# Designing a minibinder against a Paenibacillus HicA toxin

The target is a type II toxin-antitoxin system HicA family toxin from Paenibacillus.

Target sequence: MAACDPWKYTNVTGEVFRTLRSLAQKEGFHIPNAPSGEFSIRKGGMSLNFHYSWNQNNGGLTITCLKKPSLIGCPMVKGIADQILRQSGGRPA

Starting binder: HRKRMLKRMMEAIARHAPIVIRRLREKGASPETIREIYEEFQAMYNFLRYYYDNDDGDGDEDEDADDFIIYHLYRYLFSDDFRRHIARIIDAQ

Predicted complex (target, then binder):
């Protein structure tokens, strides 16, 4: 059961996805080099888990927060995801 | 700027945590639930304290992704979204 509703992004080309993975690595977490998978973020004892699914053909990316701290609301997490996606060249749908 | 923002966030957490814990107890929340919420407040505080103690204040613009995470957390902690989310947690008990 997911912690939040899925978030959708557009314009996620191969270049955008590579940039997204590079930005994630700078943040200290690893997004697999694969069209879909899971990744985790750990900051100061706080832990979040995500699933992603990327359709390379149409540039659609779906990100689902699987687990988050109780005190952290879904809009806060989405705001961060939206910013990273925009920095990479993607667009929130 | 950043050190002052971090201090305000830490002070806000210190104000919220005992109030939230008291309200959870009044609502009959389980000891496990109370422990989890306490630990999340503690993790958030310690995350911020790490950056507060290590911030030399020189305004390095090349500081990384933690800056935007801290900025998003700042906006969240002082937002109506946070207050409403906390209220929902307490009322669900």
């Amino acid at each position: 059961m997911a912690a939040c509703d899925p978030w959708k992004y557009t314009n996620v080309t191969g270049e955008v996805f590579r940039t997204l993975r590079s930005l994630a690595q700078k943040e200290g977490f690893h997004i697999p080099n694969a069209p879909s998978g899971e990744f985790s973020i750990r900051k100061g004892g706080m832990s979040l888990n995500f699933h992603y699914s990327w359709n390379q053909n149409n540039g659609g990316l779906t990100i689902t927060c699987l687990k988050k701290p109780s005190l952290i609301g879904c809009p806060m997490v989405k705001g961060i995801a939206d910013q990273i996606l925009r920095q990479s060249g993607g667009r929130p749908a | 700027h950043r050190k002052r923002m971090l201090k305000r966030m830490m002070e806000a957490i210190a104000r919220h945590a005992p109030i939230v814990i008291r309200r959870l107890r009044e609502k009959g929340a389980s000891p496990e639930t109370i422990r989890e919420i306490y630990e999340e407040f503690q993790a958030m505080y310690n995350f911020l304290r790490y950056y507060y103690d290590n911030d030399d204040g020189d305004g390095d613009e090349d500081e990384d992704a933690d800056d935007f995470i801290i900025y998003h957390l700042y906006r969240y902690l002082f937002s109506d979204d946070f207050r409403r989310h906390i209220a929902r947690i307490i009322d669900a008990q």

All structures and binding changes here are computed predictions, not laboratory measurements.

## The target's loop at P69, S70 and L71

The first variant applies E40D/L73Y to the starting binder, our initial template. E40, in the binder's second helix, rests against target P69, S70 and L71, hydrogen bonding to the backbone of the latter two and to the S70 side chain. Binder L73, in the third helix, touches target M76.

Predicted affinity is much lower. Y73 still meets M76, but D40 keeps only its hydrogen bond to the S70 backbone. Aspartate may be too short to span the loop, though the tyrosine could share the blame.

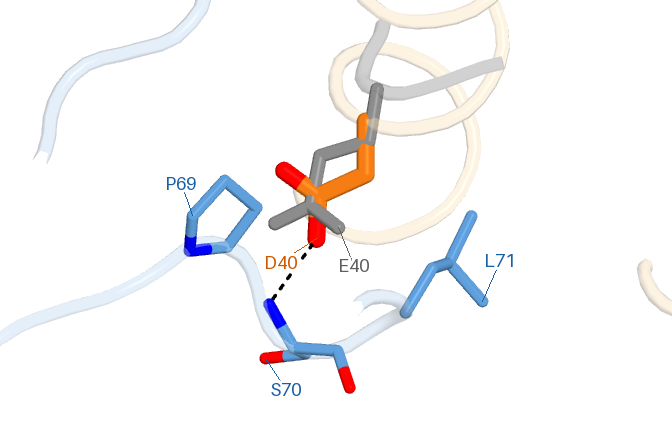
E40D beside target P69, S70 and L71, with the old side chain in gray, the new one in orange and target residues in blue. The close-ups each come from a single predicted structure, whose polar contacts are dashed; the text counts only contacts that most of the models share.

E40I changes the same loop-binding glutamate on its own, and is predicted to impair binding. Isoleucine touches the same target residues but forms no hydrogen bonds with them. Covering the loop is apparently not enough: its exposed backbone seems to need a polar partner.

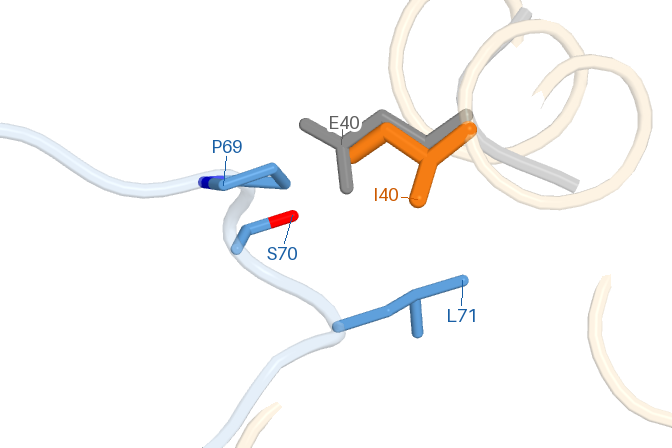
E40I with target P69, S70 and L71.

## The patch around the target's E27 and K43

A65G removes a methyl group from the binder's third helix, where alanine leans on target E27. Predicted affinity is essentially unchanged. Glycine only grazes E27, which suggests the alanine contact contributes little.

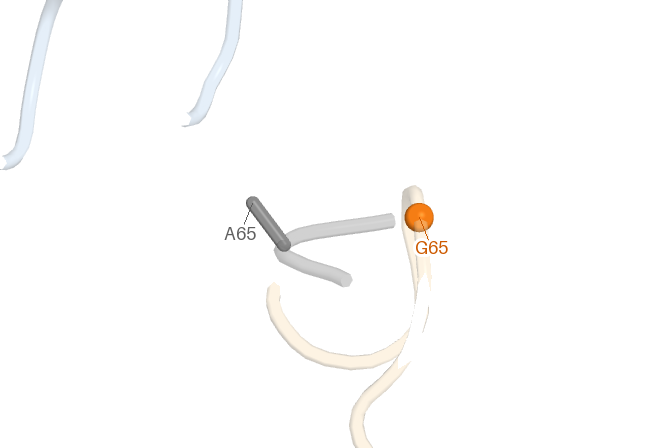
A65G, with the old binder overlaid on the new pose and no target residue near enough to show.

A65L puts a larger side chain in place of that alanine beside target E27. The modelled interaction gets stronger, and this variant becomes the template. Leucine reaches target F29, I41, K43 and I84 as well as E27, to which its backbone now hydrogen bonds. It probably fills a largely hydrophobic patch that alanine and glycine are too small to reach.

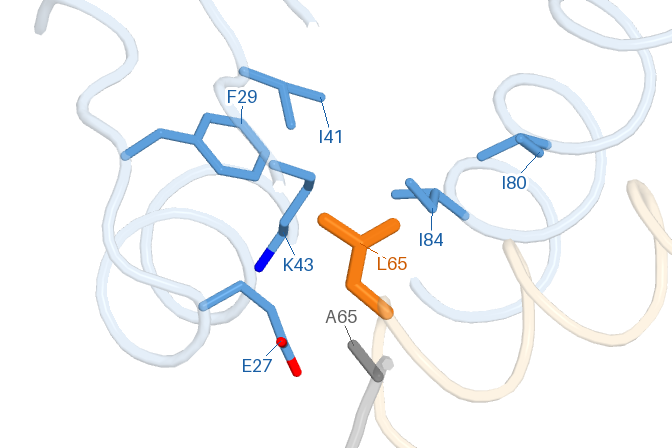
A65L with target E27, F29, I41, K43, I80 and I84.

L65D/D66E changes both this leucine and its neighbor D66, which forms a salt bridge with target K43. The pair is predicted to diminish binding. D65 gives up the hydrophobic contacts and brings a negative charge close to target E27, while E66 has no lasting contact with the target. Either change could account for the drop.

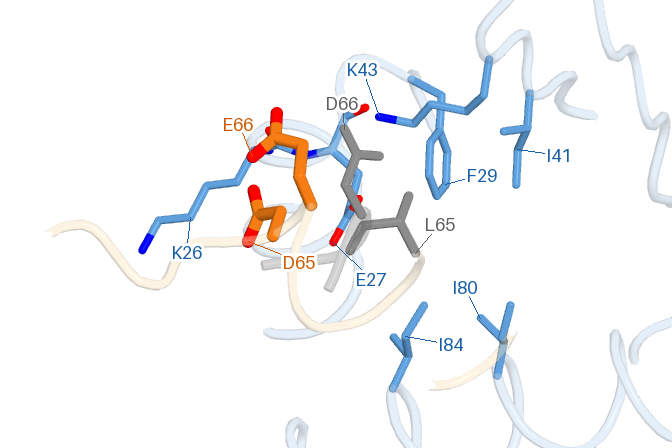
L65D/D66E with target residues including E27, F29, K43 and I84.

## Around the target's L71

E40W returns to the binder glutamate, which in this template hydrogen bonds to the backbone of target S70 and L71. Predicted affinity is lower. Tryptophan lies against target P69, L71 and I72 without those bonds, and binder M44 loses touch with target M46 and L71. As with isoleucine, nonpolar contact seems a poor substitute for hydrogen bonding here.

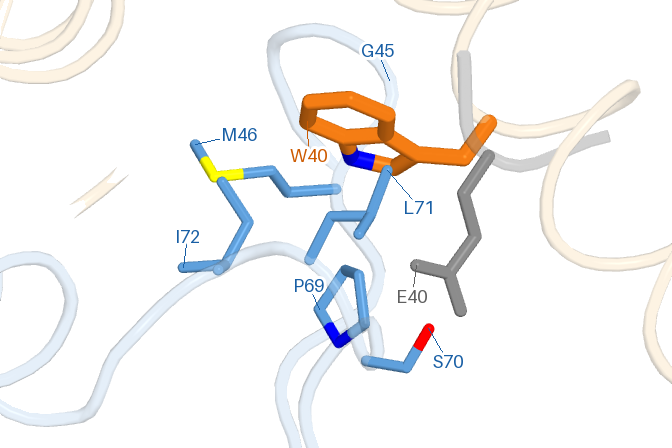
E40W with target residues including M46, P69, S70, L71 and I72.

F41L/D66E alters binder F41, which sits against target L71, and the aspartate paired with target K43. The modelled interaction gets weaker. L41 retains the L71 contact, whereas E66 again fails to keep the salt bridge. That makes D66E the likelier cause, with side-chain length mattering as well as charge, although neither mutation is tested alone.

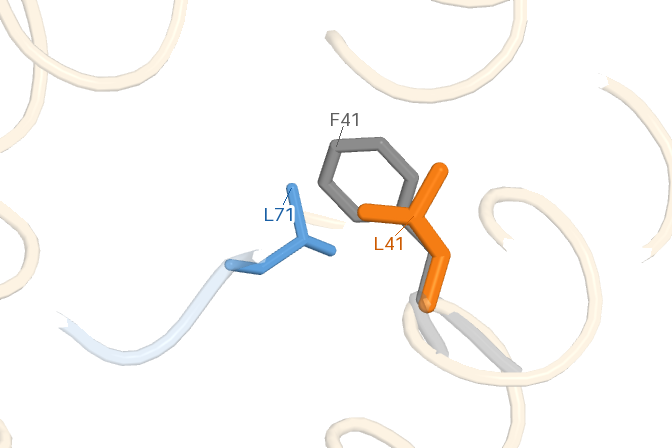
F41L next to target L71.

F41M changes only the phenylalanine facing target L71. Predicted binding holds steady, and the template is kept. Methionine makes the same contact, so a flexible hydrophobic side chain seems to serve as well as an aromatic ring.

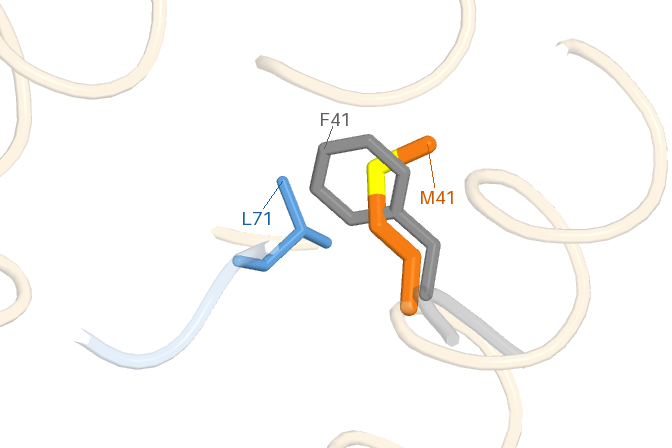
F41M next to target L71.

In F41L/Y76E, the phenylalanine on target L71 changes along with Y76 in the binder's third helix. That tyrosine hydrogen bonds to the backbone of target L71 and G73 and nestles against I72, G73 and M76.

This combination is predicted to impair binding severely. L41 still touches L71, but E76 contacts only M76. Trading a ring for a charge on this mostly nonpolar surface is a plausible cause, though F41L may contribute.

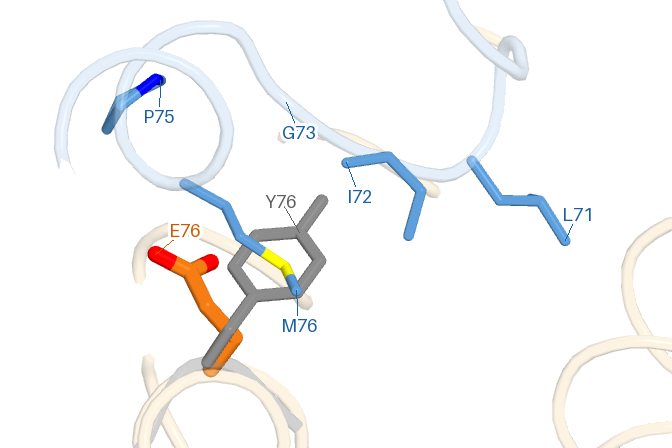
Y76E with target L71, I72, G73, P75 and M76.

E40R reverses the charge of the binder residue that hydrogen bonds to the target's S70 and L71 backbone. Predicted affinity is far lower, and the complex is too uncertain for its contacts to be read. A likely explanation is chemical: a carboxylate can accept hydrogen bonds from backbone NH groups, while arginine's side chain is a donor.

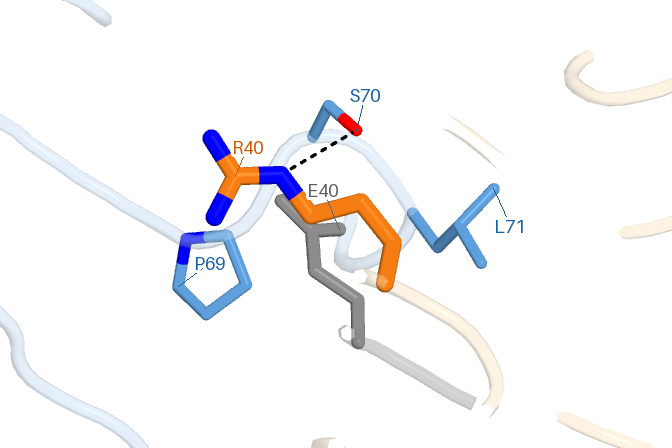
E40R with target P69, S70 and L71.

A43V/F82Q changes binder A43, which lies against target G45 and M46, and F82, a fourth-helix residue that just brushes target L71. The modelled interaction gets much weaker, and no reliable arrangement of the two proteins emerges. Valine might crowd a tight spot, or glutamine might unsettle the binder's own packing, but there are no dependable contacts to decide between these ideas.

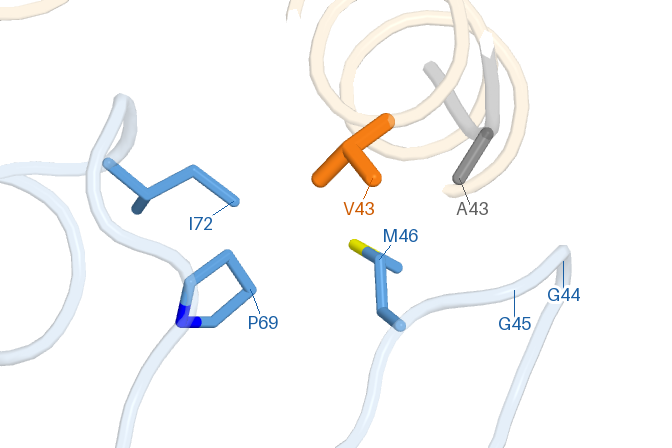
A43V with target G44, G45, M46, P69 and I72.

Y76H/F82Y replaces both the binder tyrosine bonded to the target's L71 and G73 backbone and the phenylalanine at the edge of L71. Predicted affinity stays about the same. Y82 remains marginal, and H76 touches only target M76.

Unless Y82 compensates, the tyrosine's hydrogen bonds are therefore dispensable. Histidine loses the same contacts as glutamate did, so that loss alone is unlikely to explain the F41L/Y76E result.

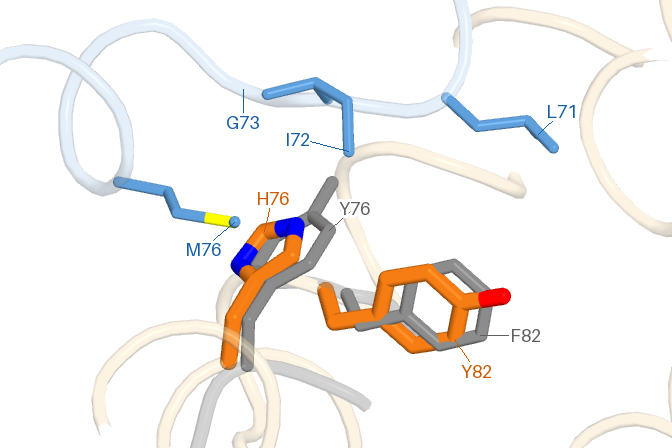
Y76H/F82Y with target L71, I72, G73 and M76.

I37W enlarges another second-helix residue in contact with target L71. It is predicted to diminish binding sharply. Tryptophan touches target S70 as well as L71, but binder E40 no longer nestles against L71, and distant binder L65 loses its hydrogen bond to target E27 and its contact with K43. The bulky ring may be nudging the whole binder out of position.

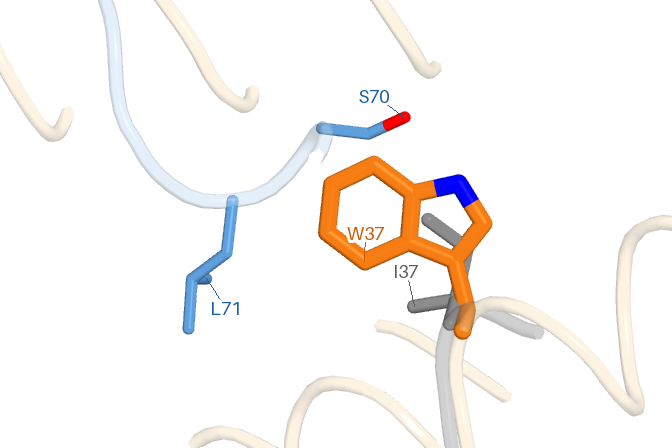
I37W with target S70 and L71.

## A binder loop and the face of the third helix

D55A removes a charge from an acidic binder loop, at a position with no persistent target contact. Predicted affinity is higher, so the mutation joins A65L in the template. Alanine does not engage the target either, although binder I69 now touches target I80. The contacts don't really explain the gain, which may arise indirectly through the loop's shape or charge.

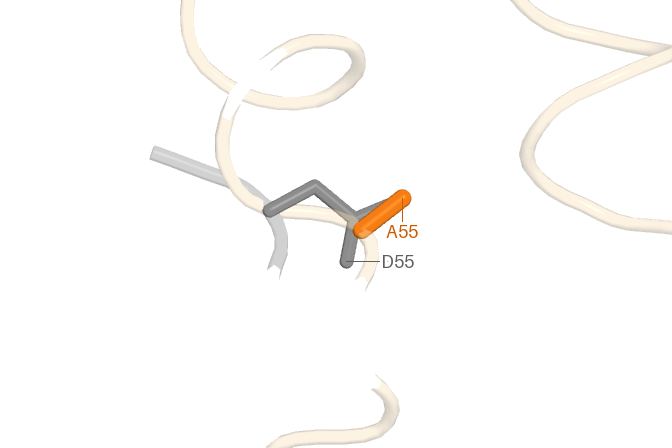
D55A, with no target residue near enough to show.

F68I/Y76W changes two aromatic residues in the binder's third helix. F68 lies along a target helix at Q83, I84 and Q87, while Y76 bonds to the backbone of target L71 and G73 and touches I72, G73 and M76.

Together they are predicted to boost binding, and both enter the template. I68 contacts target I80 and Q83. W76 keeps the hydrogen bond to L71, loses the one to G73, and extends the ring's coverage to target P75. The broader ring plausibly suits this nonpolar surface, but the two mutations' effects cannot be separated.

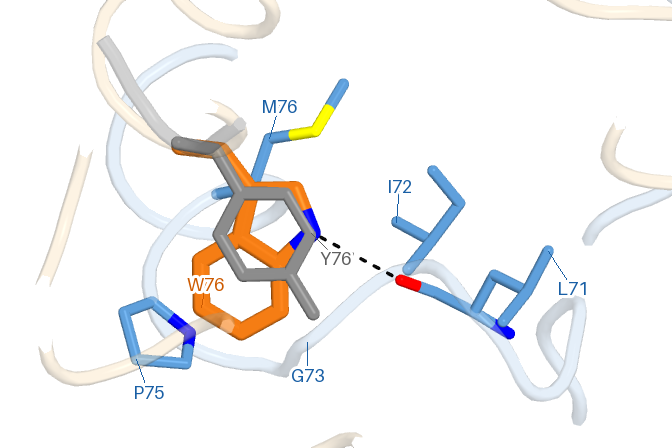
Y76W with target L71, I72, G73, P75 and M76.

I68S swaps the isoleucine resting on target I80 and Q83 for a small polar residue. Predicted affinity shows no clear change, and isoleucine stays. Serine hydrogen bonds to Q83, perhaps offsetting the lost packing. This tolerance hints that W76 matters more than I68 in the preceding gain, without proving it.

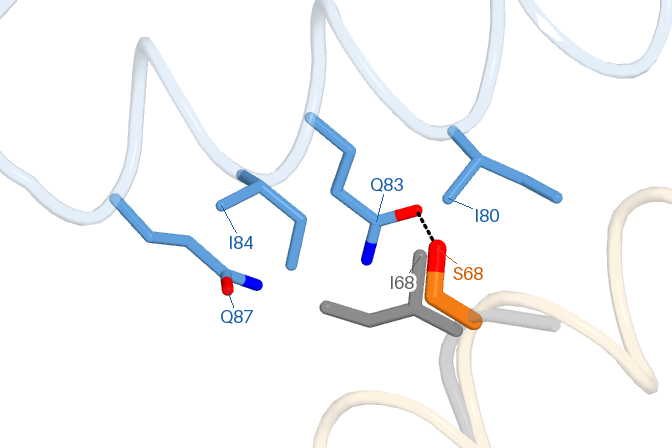
I68S with target I80, Q83, I84 and Q87.

## What the target asks of a binder

The best design carries D55A/A65L/F68I/Y76W. Its modelled interface is confident, and its predicted affinity is much higher than the starting binder's.

Final binder: HRKRMLKRMMEAIARHAPIVIRRLREKGASPETIREIYEEFQAMYNFLRYYYDNADGDGDEDEDLDDIIIYHLYRWLFSDDFRRHIARIIDAQ

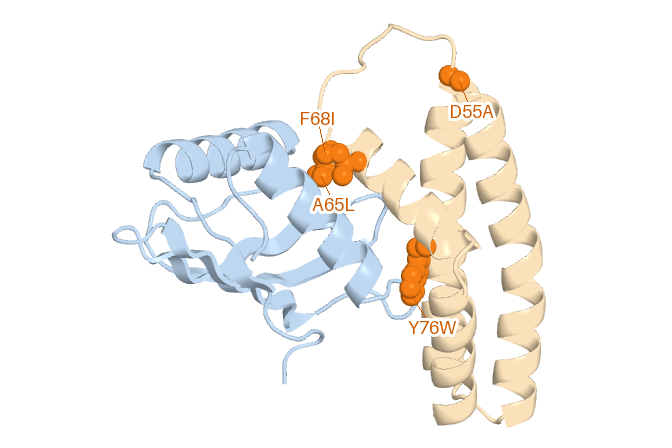
The final complex, with the target in pale blue, the binder in pale orange and side chains that differ from the start as orange spheres.

At the target's S70 and L71 backbone, the predictions favor glutamate at binder position 40, where isoleucine, tryptophan and especially arginine fare worse. Around the L71 side chain they favor moderately sized hydrophobic residues: isoleucine rather than tryptophan at binder position 37, and phenylalanine or methionine at 41.

Near target E27 and K43, they favor leucine at binder position 65 beside the salt-bridging D66. Both variants carrying glutamate at 66 lose that bridge and predicted affinity. Over target I72 to M76, they favor a ring at binder position 76, with tryptophan in the best design. Binder position 68 accepts isoleucine or serine, and alanine is preferred to aspartate at loop position 55.

Acidic residues at binder positions 65 and 76 look best avoided, as do the pairs E40D/L73Y and A43V/F82Q, although that evidence all comes from double mutations.